# Side-chain substitutions in a minibinder against an ArsR-type helix-turn-helix protein

The target is an HTH arsR-type domain-containing protein from Desulfurobacteriaceae, possibly a single domain of it, with the sequence: MKPQEFIEALRVLSDETRIRILKILEEGPAYLCQITAVLGFSPSTVSVHMKKLKQFGFVEDRKEGIKVLFNLSEPKNENLREILKSVLREAEEFPTVKGDRIKLKEATLDRVCPLGGEGEEEEG

The starting design is a 67-residue minibinder: GIDVSKMTDEELQFFILDYKLLEADENSDYRVFLDGNNLAIYYKDSDKYDYYPLTEKQYERARQILQ

Folding the sequences together gives this model.
Amino acid sequence: MKPQEFIEALRVLSDETRIRILKILEEGPAYLCQITAVLGFSPSTVSVHMKKLKQFGFVEDRKEGIKVLFNLSEPKNENLREILKSVLREAEEFPTVKGDRIKLKEATLDRVCPLGGEGEEEEG
Amino acid sequence: GIDVSKMTDEELQFFILDYKLLEADENSDYRVFLDGNNLAIYYKDSDKYDYYPLTEKQYERARQILQ
């Protein structure tokens, strides 16, 4: 990993909103609509944070029907993996993270996500 | 299947943002874009396109999201 890439990855981890996203995903995979509902920011703002997290391998996604599921991922760089683990351990005590967990229990797919359940993809 | 023209603004926003995030990977298998009055999704792995007709209001919304 180039030094500039490593420094930028650390900057990505230094944001409380992005740490909150990572702690949400530590509880299990989630849809963008669930993450947005828990955080209370605009969907576009959350999407920008998700893009930054994906860039360095902290988050990955996969298509599930018409929706996309996001999960916590481990970056390939071993030192970033250890730093990520330490950040998530420290964040366990954040009041915002504790509040997010309470909200996440109520942010079920059918309550907070458009189209609620799974739908079939249709060829156009 | 889905009829995107019947989606609310919120449904459309999450639908587009999901694909924008899939597209963001450097070697993405997905592209999301506007083609005429359609929202288009290209699937690189199957070389297929899905086209979703948009209402005039949805088109303007999609343009803003895709900027």

The site spans a helical face of the target, which includes Leu32, Pro43, Ser47, Met50, Lys51 and Lys54, and adjoining strands bearing Asp61, Lys63, Val68 and Phe70. Loops supply Ile66 and Pro114, and the chain ends in a glutamate-rich tail. The starting design lays its first helix across this site.

All structures and binding outcomes described here are computational predictions, and none comes from an experiment. Each candidate is built on the running best and compared with it, and its substitutions are carried forward only if it scores higher.

## The first helix and its surroundings

The first candidate combines F14L and A24L, both in the binder's first helix. Phe14 rests against target Leu32, Cys33, Thr36, Pro43 and Pro114, while Ala24 touches target Lys51. The pair scores below the starting design. Leu14 keeps most of the ring's partners but misses Thr36, and Leu24 still meets Lys51. New contacts appear elsewhere, including a hydrogen bond from binder Tyr19 to the backbone of target Ile66. Leucine may fill the patch less completely than phenylalanine, but either substitution could be responsible.

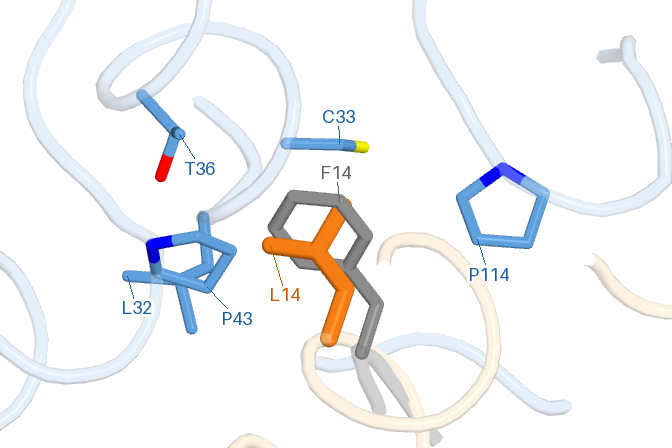
F14L beside target Leu32, Cys33, Thr36, Pro43 and Pro114, with the old side chain in gray, the new one in orange and target residues in blue. These views use one predicted model apiece and draw its polar contacts as dashes; the description keeps to bonds found in a majority of the models.

A24L is next tried alone, enlarging the methyl group that touches target Lys51. It scores below the starting design. The leucine retains that contact, but binder Leu21 loses its packing against target Ser47, suggesting that extra bulk shifts the helix slightly. Since A24L is unfavorable by itself, the previous loss cannot be assigned to F14L.

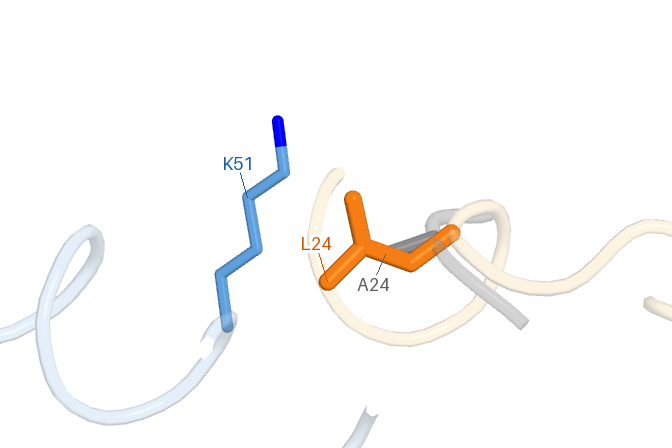
A24L next to target Lys51.

I2L and Y43K alter the binder's amino-terminal loop and second strand, where Ile2 leans on target Ile66 and Tyr43 grazes target Lys63. This candidate scores above the starting design and becomes the running best. Leu2 only brushes Ile66 and Lys43 has no persistent partner, but binder Tyr19 gains a hydrogen bond to target Lys63. The benefit may be indirect, and it belongs to the two substitutions jointly.

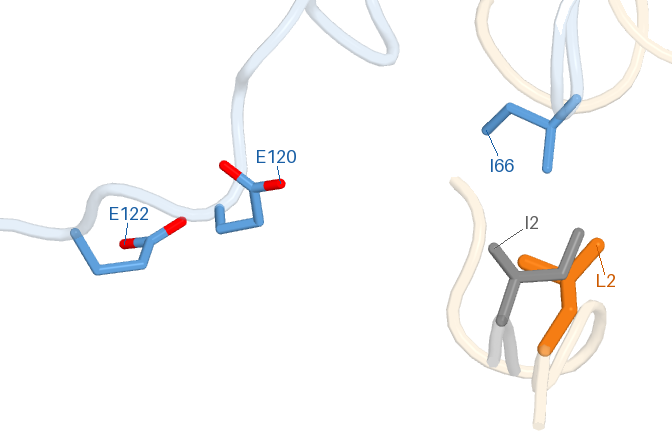
I2L with target Ile66, Glu120 and Glu122.

F14W puts a larger ring where the binder's phenylalanine meets target Leu32, Cys33, Thr36, Pro43 and Pro114. It scores far below the running best, and the binder can no longer be placed reliably on the target. The likely explanation is that this largely nonpolar patch has too little room for an indole.

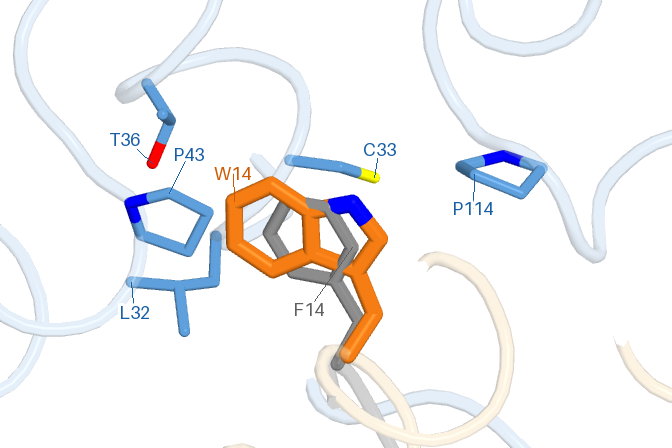
F14W among target Leu32, Cys33, Thr36, Pro43 and Pro114.

S46K changes a binder loop serine that has no lasting contact with the target. The candidate scores above the running best, so Lys46 joins Leu2 and Lys43. The lysine finds no regular partner either, and binder Tyr30 loses its packing on target Lys63. The contacts do not explain the gain, although added positive charge might suit the target's acidic tail at a distance.

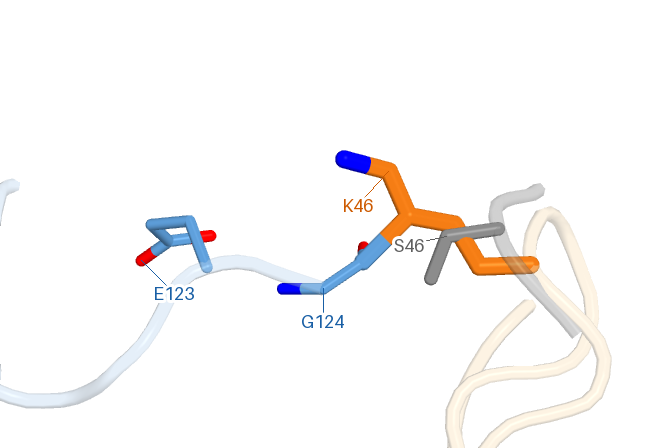
S46K with target Glu123 and Gly124.

## The helix end near target Lys51 and Lys54

L21K replaces a binder leucine that lies among target Leu32, Ser47, Met50, Lys51 and Phe70, with its backbone hydrogen-bonded to target Lys54. The result scores far below the running best, with no dependable model of the complex. Lysine would probably have to bury its charge in a largely hydrophobic pocket already bordered by lysines.

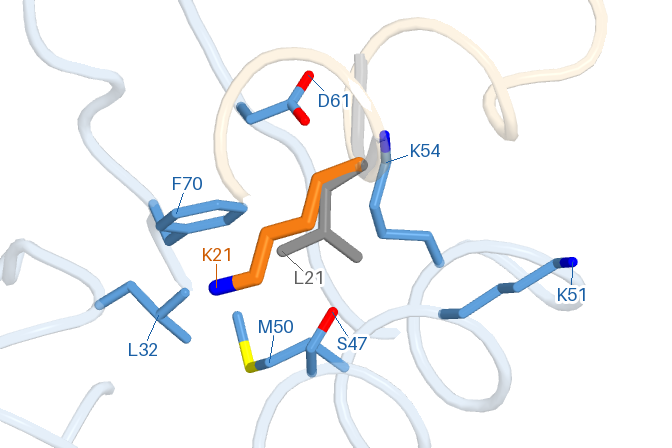
L21K, laid onto the earlier design's pose, with target Leu32, Ser47, Met50, Lys51, Lys54 and Phe70.

With A24I, the binder alanine touching target Lys51 becomes a beta-branched residue. This scores far below the running best. Ile24 packs against target Lys54 instead, and binder Asp25 loses its salt bridge to that lysine. A new salt bridge between binder Lys43 and target Glu121 does not compensate. As with leucine, bulk seems to disturb neighboring interactions, and branching close to the backbone may be harder still to accommodate.

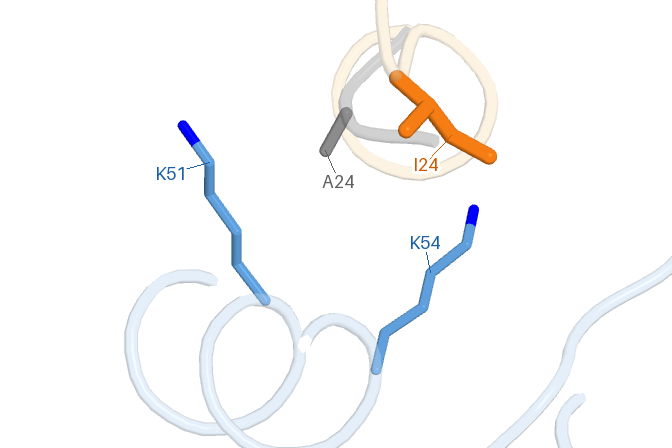
A24I with target Lys51 and Lys54.

Another candidate pairs Q13K with L21K. Binder Gln13 rests on target Pro43, and Leu21 occupies the pocket around target Met50 and Phe70. The combination scores far below the running best and yields no trustworthy pose. L21K did the same alone, so little can be learned about lysine at position 13.

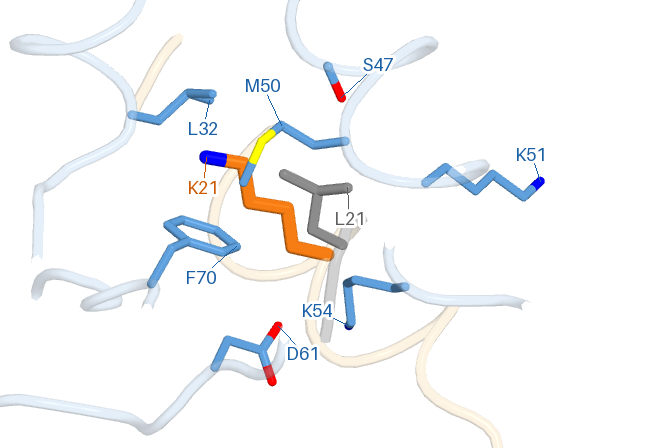
L21K from the paired substitution, laid onto the earlier design's pose, with target Leu32, Met50, Lys51 and Phe70.

## Around target Pro43, Val68 and the tail

L2R returns to the binder's amino-terminal loop. In the running best, Leu2 lies against target Glu121 and makes a backbone-to-backbone hydrogen bond with target Glu120. Arginine scores below leucine. It packs on target Ile66 and its backbone bonds to target Glu122, while binder Phe15 gains contacts with target Ile66 and Leu115. No salt bridge forms at position 2 despite the nearby glutamates, so the substitution may simply rearrange the tail without profiting from its charge.

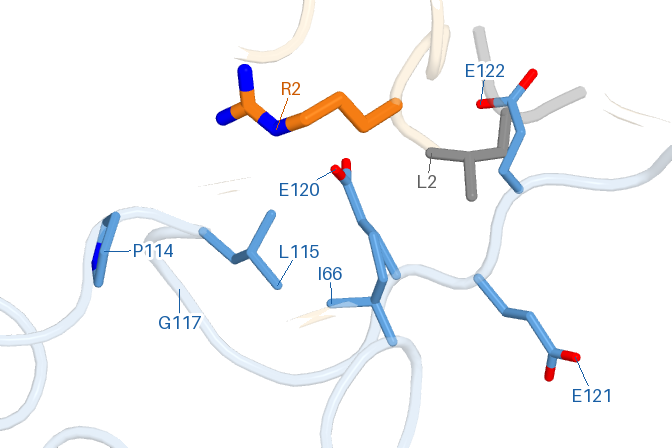
L2R with target Ile66, Glu120, Glu121 and Glu122.

Q13F and Y30R are introduced together. Binder Gln13 contacts target Pro43, and Tyr30, on the binder's first strand, only skims target Lys63. The candidate scores far below the running best, and its position on the target is uncertain. Phenylalanine might crowd Pro43, or arginine might repel Lys63, but the effects cannot be separated.

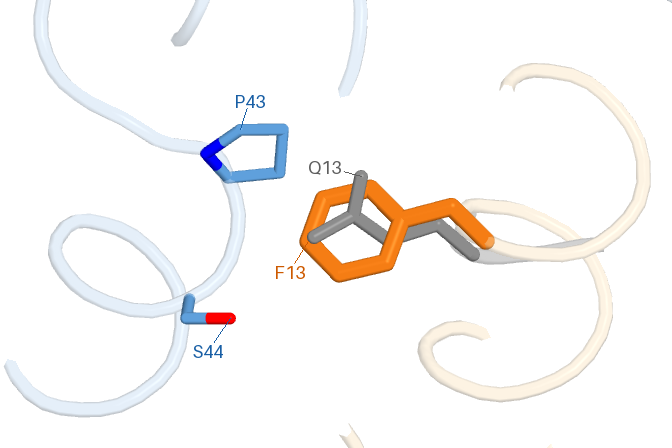
Q13F beside target Pro43 and Ser44.

L22K affects the binder helix where its leucine packs against target Val68. It scores far below the running best, again without a reliable bound arrangement. The substitution trades a compact hydrophobic group for a flexible, charged one, which probably suits neither the valine nor nearby target Lys54 and Lys63.

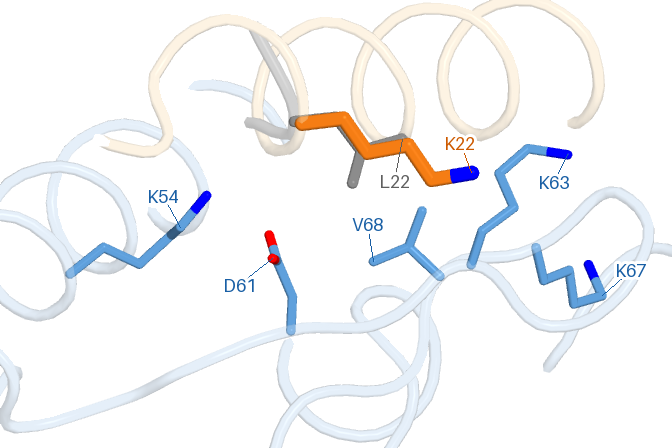
L22K, laid onto the earlier design's pose, with target Lys54, Asp61, Lys63 and Val68.

E10Q removes a negative charge early in the binder helix, where Glu10 makes only glancing contact with target Pro114. It scores about level with the running best and is not retained. Gln10 packs against the proline, but neither this closer contact nor the lost charge appears to matter much.

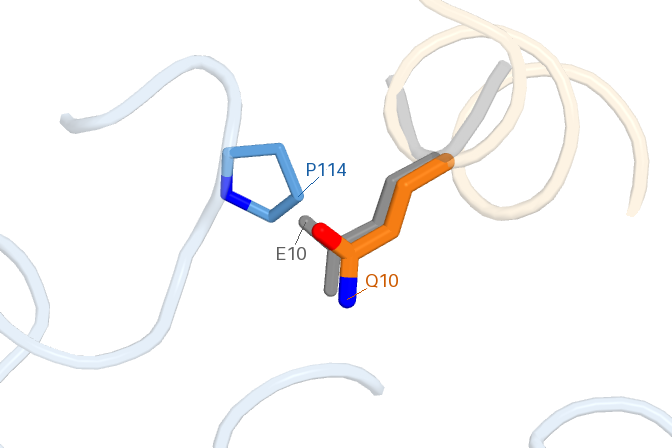
E10Q next to target Pro114.

## The helix against the target's strands and helical face

L22Y places an aromatic ring where the binder's leucine meets target Val68. The candidate scores far below the running best. Tyr22 spreads over target Arg62, Lys63 and Val68, and binder Phe15 reaches target Leu115, but the salt bridge from binder Asp25 to target Lys54 disappears. The ring may displace the end of the helix. Together with L22K, this suggests that position 22 needs both nonpolar character and modest size.

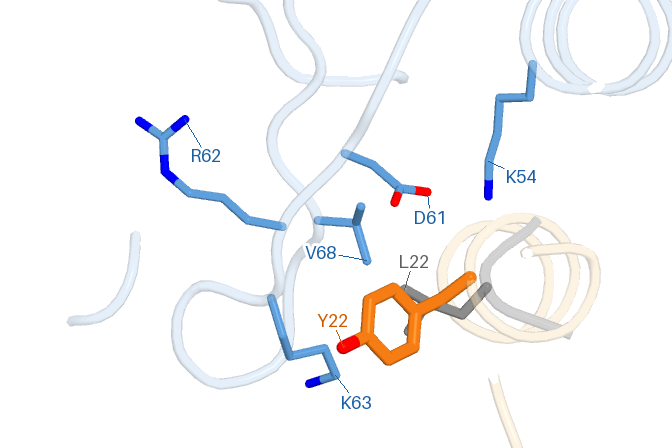
L22Y with target Lys54, Arg62, Lys63 and Val68.

Y19K replaces a binder tyrosine that both packs against and hydrogen-bonds to target Lys63 and Glu121. Lysine scores far below tyrosine here. It forms a salt bridge with Glu121 and bonds to the backbone of target Ile66, but leaves Lys63, which now lies close to the like charge of binder Lys43. A neutral ring with a hydroxyl can engage both oppositely charged partners, whereas lysine probably suits only the acidic one.

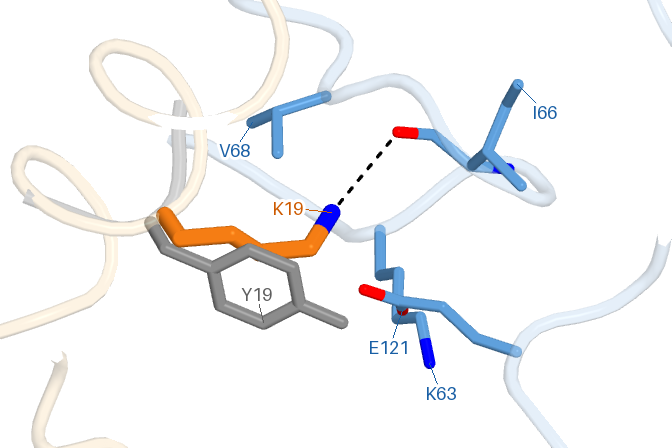
Y19K with target Lys63, Ile66, Val68 and Glu121.

F15D and L21M both fall in the binder helix. Phe15 lightly touches target Ile66 and Glu121, while Leu21 fills the pocket formed by target Leu32, Ser47, Met50, Lys51 and Phe70. Together they score far below the running best and leave the binding mode unresolved. Aspartate could repel Glu121, and flexible methionine could fit less well than leucine, but neither is tested alone.

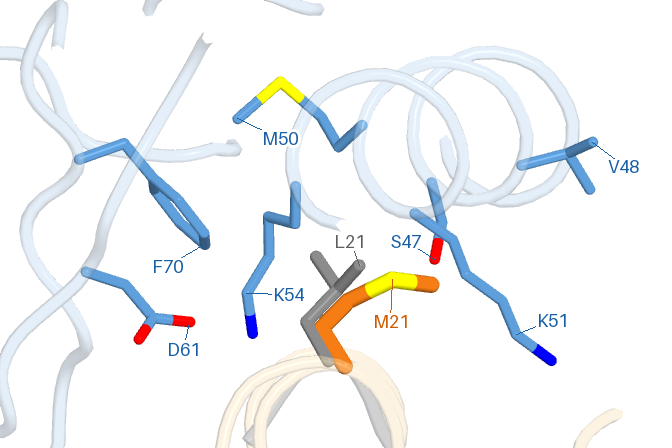
L21M, laid onto the earlier design's pose, with target Ser47, Met50, Lys51, Lys54 and Phe70.

A24S adds a hydroxyl to the binder alanine beside target Lys51. It scores above the running best and is carried forward. Ser24 preserves the Lys51 contact and gains a hydrogen bond to target Lys54. Given the leucine and isoleucine results, the likely advantage is a polar interaction obtained with very little added volume.

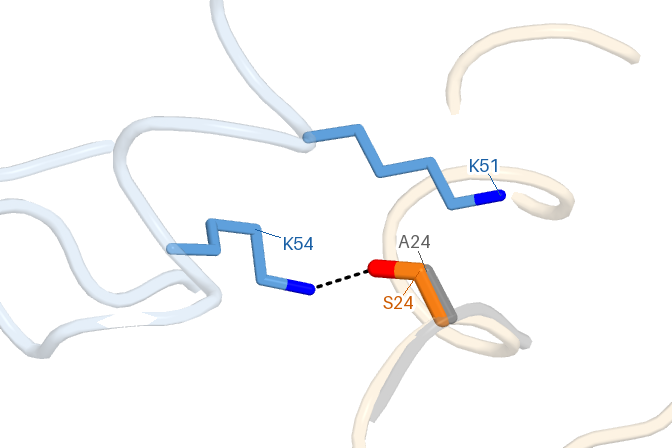
A24S with target Lys51 and Lys54.

D18Q lengthens and neutralizes a binder aspartate that packs on target Val68 and hydrogen-bonds to its backbone. This candidate scores far below the running best. Gln18 bonds to the backbones of target Ile66 and Val68 and also touches target Lys67. However, binder Leu2, Glu10 and Leu17 lose their respective contacts with target Glu120, Pro114 and Leu32. The longer side chain may gain its local interactions by shifting the whole helix, and the charge may also be missed.

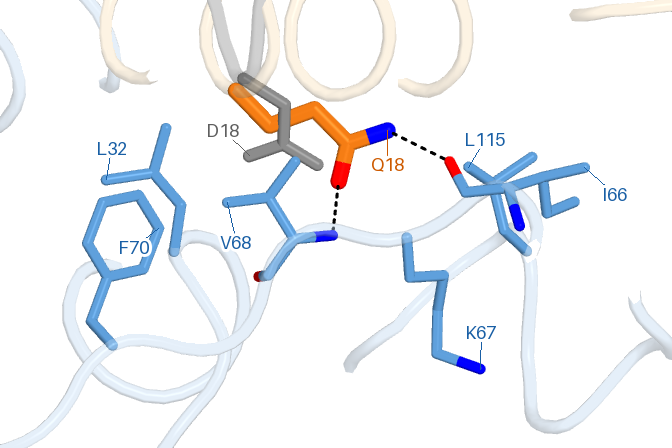
D18Q with target Leu32, Ile66, Lys67 and Val68.

Q13V accompanies Y52M, a substitution in the binder's third strand. In the running best, Gln13 packs on target Pro43 and hydrogen-bonds to target Ser44, while Tyr52 just reaches target Glu121 and Glu122. The pair scores far below the running best. Val13 keeps the proline contact but has no polar group for Ser44, and Met52 makes no sustained contact. Binder Leu2 also loses its hold on the target's tail, and Tyr19 stops packing on Glu121. Either the missing hydrogen bond or the loosened tail could account for the decline.

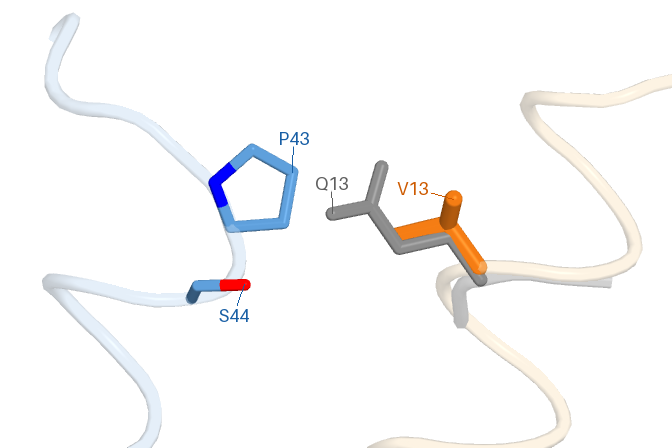
Q13V beside target Pro43 and Ser44.

## What the target wants from a binder

The best design overall carries I2L, Y43K, S46K and A24S. It scores far above the starting design, and its interface is predicted with confidence.

Its sequence is: GLDVSKMTDEELQFFILDYKLLESDENSDYRVFLDGNNLAIYKKDKDKYDYYPLTEKQYERARQILQ

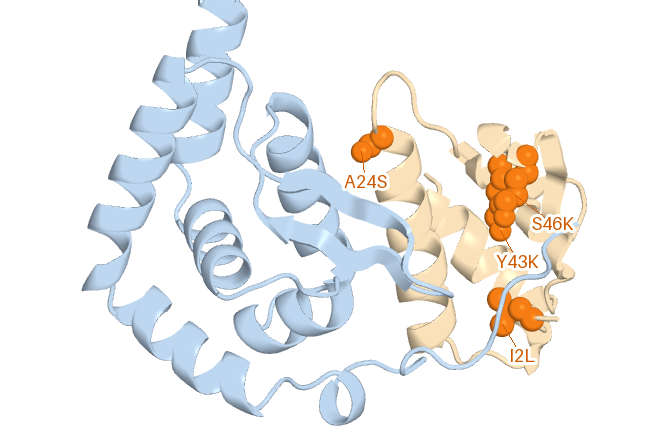
The whole final complex, with the target in pale blue, the binder in pale orange and side chains that differ from the start as orange spheres.

The predictions favor a helix with a closely fitted hydrophobic face. Binder Phe14 covers the patch from target Leu32 to Pro114, Leu21 fills the pocket by target Met50 and Phe70, and Leu22 meets target Val68. Binder Leu17, which was never varied, packs between the first two.

Around this face, the models prefer particular polar groups: a short aspartate at binder position 18 for the backbone of target Val68, tyrosine at 19 between target Lys63 and Glu121, and a small serine at 24 beside target Lys54. Binder Asp25 forms a salt bridge with that same lysine. Binder Gln13 bonds to target Ser44, though its contribution was never isolated. At the periphery, binder Leu2 and Lys43 engage the target's acidic tail, and Lys46 is favored for reasons the contacts leave unclear. Position 10 accepts glutamate or glutamine.

The predictions argue against lysine at binder positions 19, 21 and 22, arginine at 2, and larger side chains at 14, 18, 22 and 24. Extra local contacts are not expected to improve binding when they cost interactions elsewhere along the helix.